The target is DRM94_15040, a UPF0301 family protein from Gammaproteobacteria. Its binding site combines strands, loops and a short stretch of helix, and the binder is a helical miniprotein of 66 residues. All structures and effects on binding described here are computational predictions, not experimental measurements.

Target sequence: MQTLQNHFLLAMPSLTDAYFQRSLVYLCEHNSEGAMGLVVNIPVDMTLDNMLAKLKLSPPDTTEMKQPVLQGGPVHADRGFVLHSFRPGFNSTLQVSDEMMVTTSKDILETLGTDDAPSHWLVALGYAGWSAGQLEQELADGSWLVIPPNPKLVFDTPIHQRWQQAAASIGVNPLHLSSQVGHS

Starting binder sequence: SDKNSFWARHLRRILKRFLGKLDGYEDLEDDEVVERVVEKMRKPGVELSDEDIEILKEGYREYRAQ

Here is the predicted structure of the unmutated complex.
């Protein structure tokens, strides 16, 4: 079975679901039981240092810690999911690929902004879930374009540019995407 | 809750890892085993709701039945 784990889903402009409109989703898991992903291009109105302070953590006072937290999805929206480069040893970790991991335990949050952190990371609240067969049906319906693995898309690309750079990475001009065919 | 959701599967994978850190749990009552796992998970800051604990209880019962 060919998995889309470690790939991205680019929401097509025709997608009208308000939650996922214009979203870019990183797929952390995809198998016969379903899929799980994190929206990586939609910030919430909260910075990382403010989130950590609410958790009674003392983040370093750096520009990196003032980045926005991402709206990862509607499921468990009160929980942090840290998408990060390879760094084993956290207590609640899913390894997605040789290069990418997702950690859901608080121990990673204590490392962010320090030398003990993963080399690259981002913080999302909640996740997107698909039941068995659901993602495959949505792909067949044309709701998503599949983007190959590309860690730089999330770690080296500004949030507001991720959707359009994902489209460009597969040779698609985002201004040419349309849900209408042959109408005026 | 949906026992086939990603979160339920994630919790069951963590349960198995923490069970591997316990000695002699096979003779304990199921709820006592889960309580010990929950305490080990909370020390490094894994937050568990009441629903999460019920998922772990169901997961352990299924694990024992296999």
């Amino acid at each position: 079975m060919q998995t889309l784990q470690n790939h991205f889903l680019l929401a097509m402009p025709s997608l009208t679901d308000a939650y996922f409109q214009r979203s870019l989703v990183y797929l952390c898991e995809h198998n016969s039981e379903g899929a799980m992903g994190l929206v990586v291009n939609i910030p919430v109105d909260m910075t990382l240092d403010n989130m950590l302070a609410k958790l009674k953590l003392s983040p370093p006072d750096t520009t990196e810690m003032k980045q926005p937290v991402l709206q990862g999805g509607p499921v468990h929206a009160d929980r942090g999911f840290v998408l990060h480069s390879f760094r084993p040893g956290f207590n609640s970790t899913l390894q997605v690929s040789d290069e990418m991991m997702v950690t859901t335990s608080k121990d990673i949050l204590e490392t962010l902004g320090t030398d003990d952190a993963p080399s690259h990371w981002l913080v999302a609240l909640g996740y997107a879930g698909w039941s068995a067969g659901q993602l495959e049906q949505e792909l067949a319906d044309g709701s998503w374009l599949v983007i190959p693995p590309n860690p730089k898309l999330v770690f080296d690309t500004p949030i507001h540019q991720r959707w359009q750079q994902a489209a460009a990475s597969i040779g698609v001009n985002p201004l040419h995407l349309s849900s209408q065919v042959g109408h005026s | 809750s949906d026992k086939n959701s990603f979160w339920a599967r994630h919790l069951r994978r963590i349960l198995k890892r923490f069970l591997g850190k316990l000695d002699g749990y096979e003779d304990l009552e199921d709820d006592e085993v889960v309580e010990r796992v929950v305490e080990k998970m909370r020390k490094p800051g894994v937050e568990l709701s009441d629903e999460d604990i019920e998922i772990l209880k169901e997961g352990y019962r299924e694990y024992r039945a296999q």

On the target, Met36, Phe81, Leu94 and Tyr127 offer nonpolar surface, Glu29 and Glu33 carry negative charge, and Arg79 and Lys106 carry positive charge. Asn91, Ser92 and Thr104 add neutral polar groups. Each design mutates the best sequence so far, called the reference, and is compared with it.

## Design 1: Phe6→Trp

Phe6, in the binder's first helix, rests against target Glu29, Met36, Leu94 and Tyr127. With tryptophan here, the design ranks higher and becomes the reference. The larger ring trades Leu94 for Phe81, and binder Pro44 gains a backbone hydrogen bond with target Asp107. Either change may contribute.

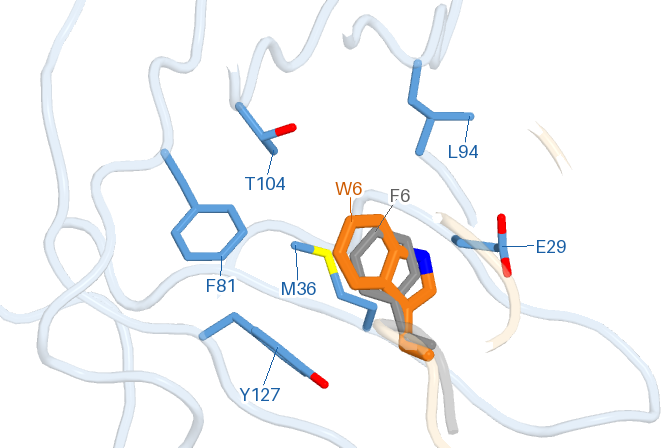
Phe6→Trp, with the old side chain gray, the new one orange, and target residues including Met36, Phe81, Leu94 and Tyr127 blue. These views use one predicted model apiece and draw its polar contacts as dashes; some don't hold up in repeat predictions, and the text doesn't count them.

## Design 2: Glu47→Ser

Binder Glu47 lies in a loop and hydrogen-bonds through its backbone to target Arg79. Serine scores far below the reference, and the binder can no longer be placed reliably. Serine has the same backbone groups, so the result suggests that the side chain also matters.

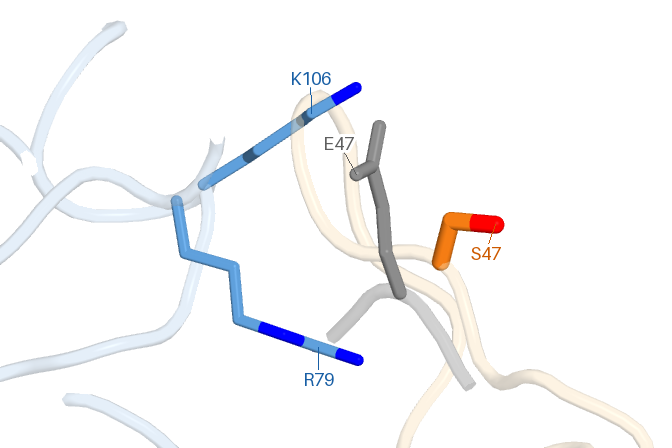
Glu47→Ser laid onto the reference pose, beside target Arg79 and Lys106.

## Design 3: Ile14→Leu

Ile14, on the binder's first helix, contacts target Ser92. Its isomer leucine is favored by the calculation and carried forward. Leu14 still meets Ser92, while packing is lost between binder Trp7 and target Thr104 and between binder Val46 and target Ser105. The contacts do not explain the gain, although leucine's greater preference for helices might.

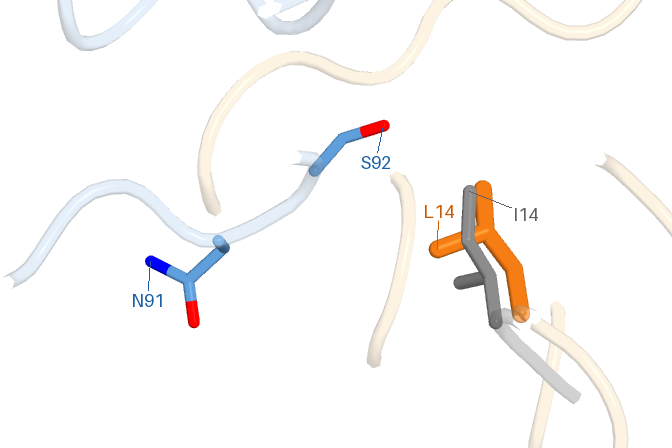
Ile14→Leu near target Asn91 and Ser92.

## Design 4: Leu14→Ala

Alanine trims the binder side chain that lies against target Ser92 to a methyl group. The design ranks far lower. Ala14 makes no persistent contact, binder Trp6 and Trp7 lose their packing against target Phe81, and Trp6 also stops packing against Glu29. New contacts with target Glu33 and Asn91 do not compensate. Leucine's bulk probably helps seat the whole helix.

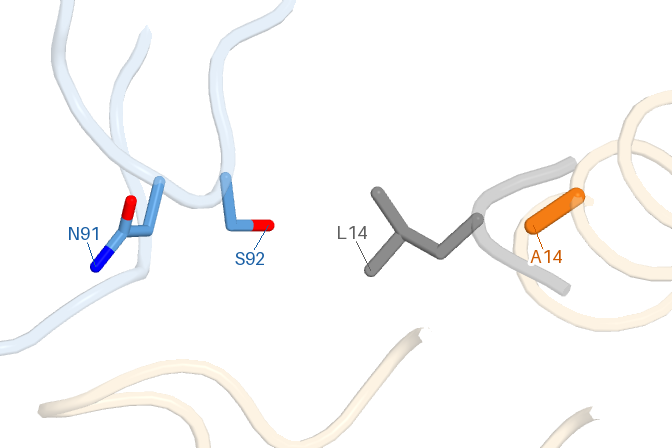
Leu14→Ala near target Asn91 and Ser92.

## Design 5: Val46→His

Val46, in the binder's loop, only grazes target Ser92 and Ser105. Histidine is strongly disfavored. It packs against Ser92 and hydrogen-bonds to it, but binder His10 loses its own bond to that serine. Binder Gly45 also loses a backbone bond with target Lys106, and Pro44 its packing against target Asp107. The bulkier ring appears to displace more useful interactions.

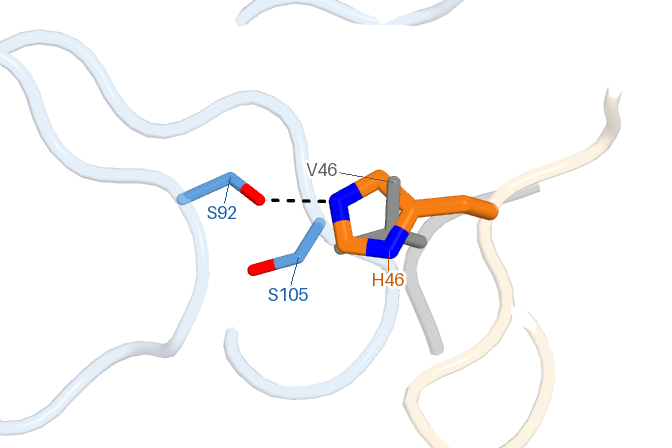
Val46→His beside target Ser92 and Ser105.

## Design 6: Trp6→Phe

Binder Trp6 hydrogen-bonds to target Glu29 and lies against it, Met36, Phe81 and Tyr127. Restoring phenylalanine, now alongside Leu14, leaves the rank about unchanged, and the reference keeps tryptophan. Phe6 lacks the hydrogen bond and touches Leu94 instead of Phe81, while binder Trp7 regains target Thr104. Tryptophan's earlier advantage may depend on the surrounding sequence.

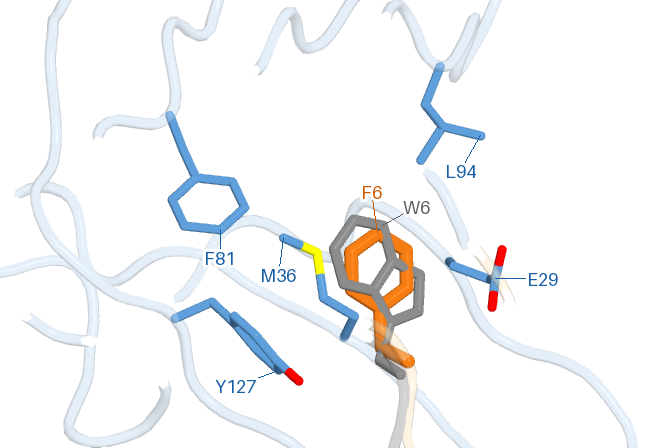
Trp6→Phe among target Glu29, Met36, Phe81, Leu94 and Tyr127.

## Design 7: Glu47→Trp

In the current reference, binder Glu47 forms a salt bridge with target Lys106 as well as its backbone bond to Arg79. Tryptophan scores about level and is not adopted. It gives up those interactions and lies against Arg79, while binder Trp7 regains target Thr104. Broad aromatic rings pack well against arginine, which may offset the lost polar contacts.

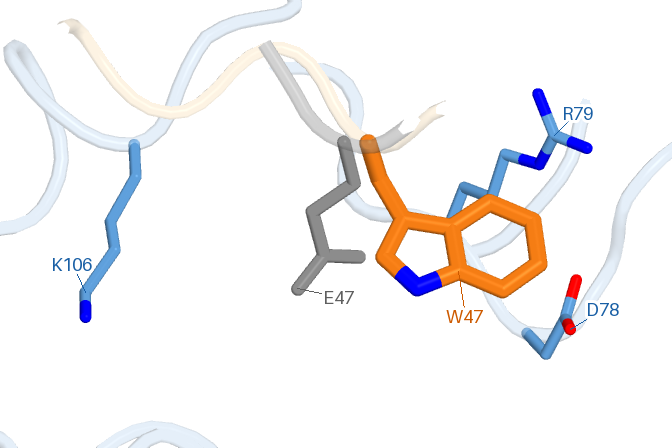
Glu47→Trp near target Asp78, Arg79 and Lys106.

## Design 8: Trp7→Val

Trp7, in the binder's first helix, sits among target His76, Arg79, Phe81 and Tyr127 and makes a backbone hydrogen bond to Tyr127. The valine design ranks far lower, with no dependable binding geometry. A small branched side chain presumably cannot span the surface that the indole ring covers.

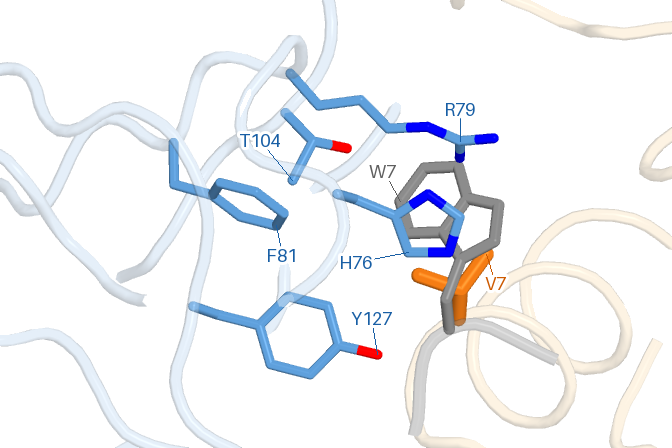
Trp7→Val with target His76, Arg79, Phe81, Thr104 and Tyr127.

## Design 9: Asp52→Glu

Asp52, in the binder's third helix, forms a salt bridge with target Arg79. Glutamate, with the same charge and one more methylene, scores far below the reference. The bridge survives, but binder Arg9 loses its pairing with target Glu29, and binder Gly45 its backbone bond with target Lys106. Accommodating the longer side chain may shift the binder across the site.

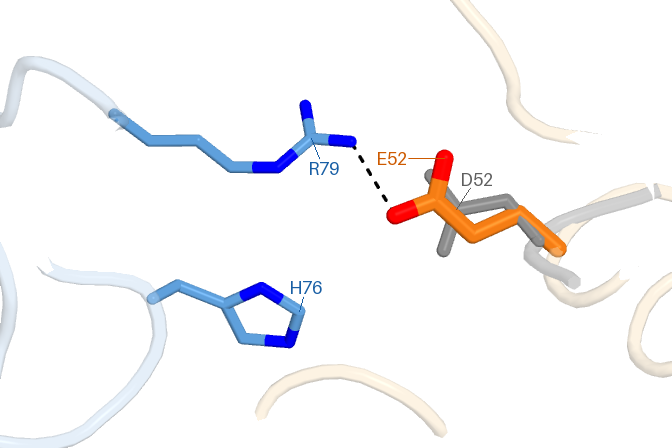
Asp52→Glu beside target His76 and Arg79.

## Design 10: Glu47→Thr

Threonine replaces the binder glutamate that links the loop to target Arg79 and Lys106. The calculation strongly disfavors it and yields no trustworthy arrangement of the complex. Like serine, threonine is short and neutral, so it probably supplies neither glutamate's charge pairing nor tryptophan's broad packing.

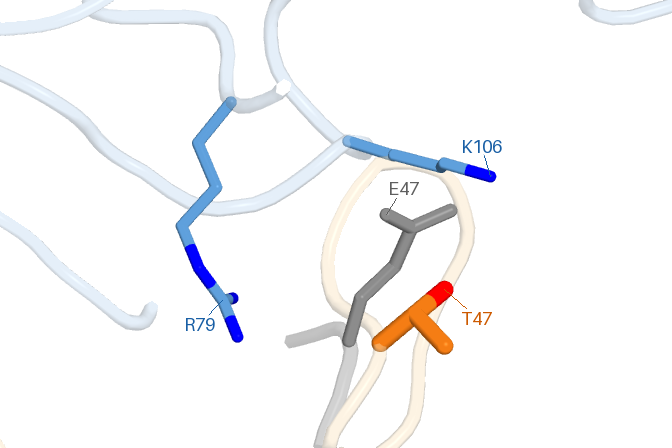
Glu47→Thr laid onto the reference pose, with target Arg79 and Lys106.

## Design 11: Arg9→Ser

From the binder's first helix, Arg9 forms salt bridges with target Glu29 and Glu33 and packs along Glu33. Serine ranks far lower and leaves the binder's placement uncertain. The likely cause is the loss of both the reach and the positive charge that complement this acidic patch.

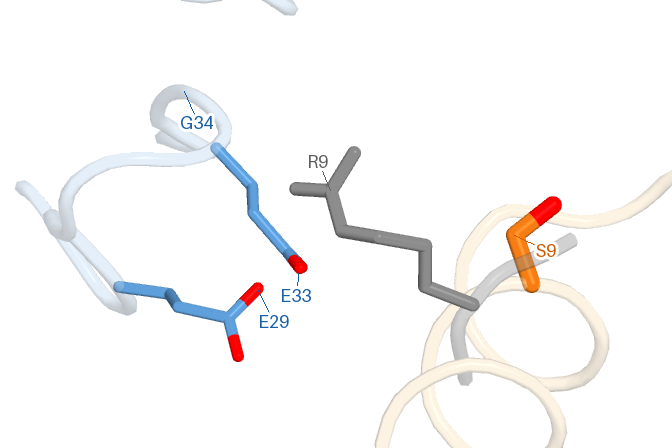
Arg9→Ser near target Glu29, Glu33 and Gly34.

## Design 12: His10→Thr

The next binder residue, His10, hydrogen-bonds to target Ser92 and Thr104. With threonine, the design scores far below the reference, and no convincing docked structure emerges. Threonine can also form hydrogen bonds, but it is probably too short to connect these partners as the imidazole ring does.

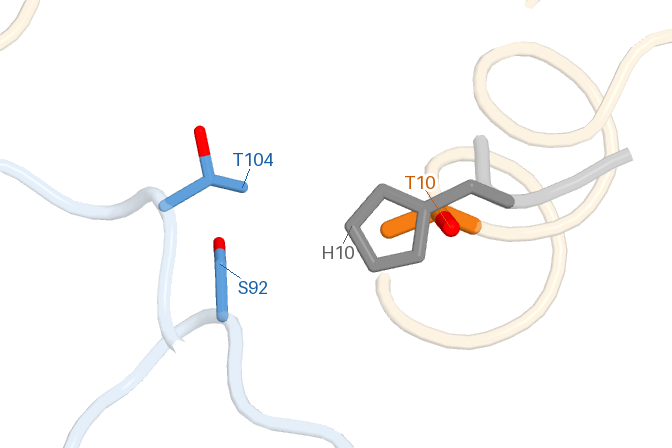
His10→Thr with target Ser92 and Thr104.

## Design 13: Pro44→Gly

Pro44, in the binder's second helix, touches target Asn91 and Asp107 and shares a backbone hydrogen bond with Asp107. Glycine ranks higher, and this design becomes the reference. Gly44 exchanges those contacts for a backbone hydrogen bond to Asn91, and binder Trp7 again meets target Thr104. Removing the rigid proline ring frees an amide hydrogen and may let the adjoining loop settle more comfortably.

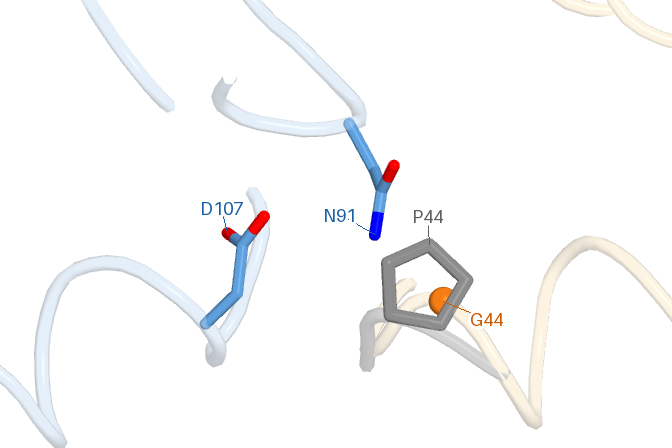
Pro44→Gly beside target Asn91 and Asp107.

## Design 14: Leu14→Phe

Phenylalanine puts an aromatic ring where binder Leu14 meets target Ser92. The mutation is strongly disfavored. Phe14 leaves Ser92 and merely brushes Asn91, whose backbone loses its hydrogen bond with binder Arg17, although binder Val46 regains packing against target Ser105. The ring seems too large or too flat for this spot.

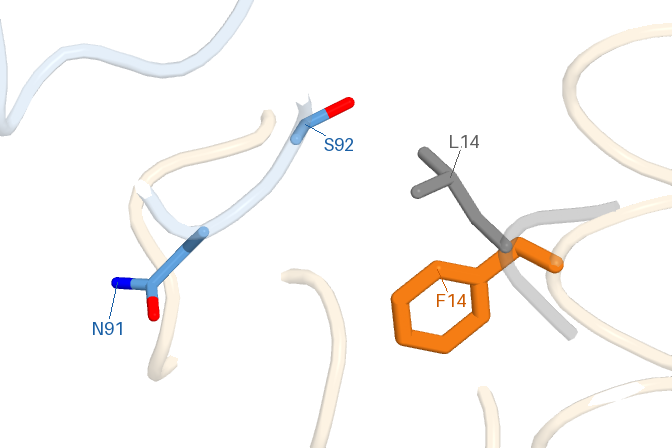
Leu14→Phe near target Asn91 and Ser92.

## Design 15: Trp6→Phe

With Gly44 in place, phenylalanine again replaces binder Trp6, which contacts target Glu29, Met36, Phe81 and Tyr127. The two designs rank about equally, so tryptophan stays. Once more the hydrogen bond to Glu29 disappears and Leu94 replaces Phe81 as a partner, suggesting that this patch accepts either ring.

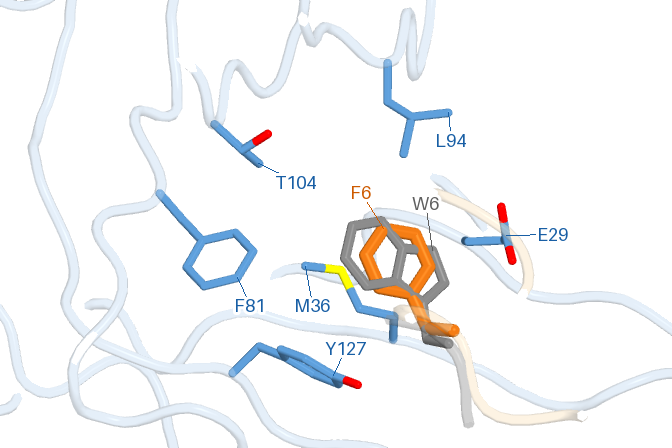
Trp6→Phe with target residues including Glu29, Met36, Phe81, Leu94 and Tyr127.

## Design 16: Glu47→His

Binder Glu47 now packs along target Lys106 while keeping its salt bridge there and its backbone bond to Arg79. Histidine scores far below the reference, with no reliable binding orientation. It lacks the negative charge, and its ring may be too small to compensate as tryptophan's appears to.

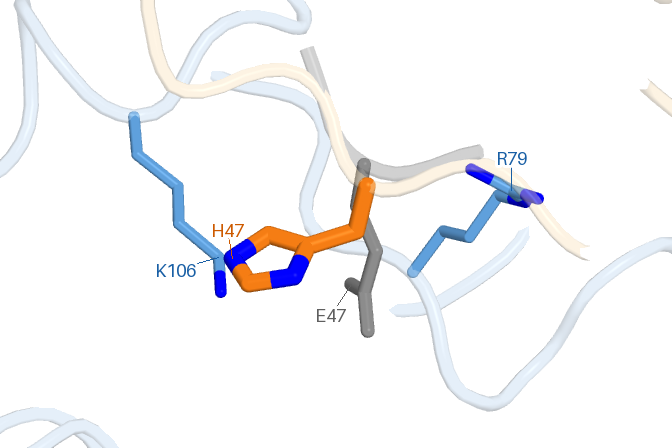
Glu47→His laid onto the reference pose, near target Arg79 and Lys106.

## The resulting binder

Design 13 is the best of the series. It carries Phe6→Trp + Ile14→Leu + Pro44→Gly, ranks far higher than the start, and has a confidently predicted interface.

Final binder sequence: SDKNSWWARHLRRLLKRFLGKLDGYEDLEDDEVVERVVEKMRKGGVELSDEDIEILKEGYREYRAQ

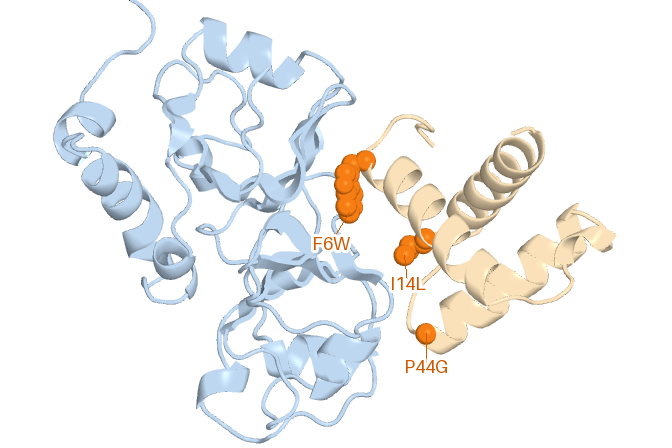
The whole final complex, with the target pale blue, the binder pale orange, and side chains that differ from the start as orange spheres.

The predictions favor an interface built around the binder's first helix. Position 6 takes either tryptophan or phenylalanine against target Met36 and Tyr127, while Trp7 spreads across target His76, Arg79, Phe81, Thr104 and Tyr127. Arg9 supplies a long cationic side chain for target Glu29 and Glu33, and His10 links target Ser92 and Thr104. Position 14 prefers a medium aliphatic side chain, with leucine above isoleucine and far above alanine or phenylalanine. Binder Arg13 and Arg17 add polar contacts, but no mutation tests them.

Beyond that helix, the calculation favors glycine over proline at binder position 44, a loop whose Gly45 backbone pairs with target Lys106, and the short acidic Asp52 opposite target Arg79. Position 47 accepts glutamate or tryptophan, but not serine, threonine or histidine. The predictions also argue against shortening binder residues 7, 9 and 10, placing histidine at 46, or lengthening Asp52. In the last two cases, a local contact is gained or kept while others across the interface are lost.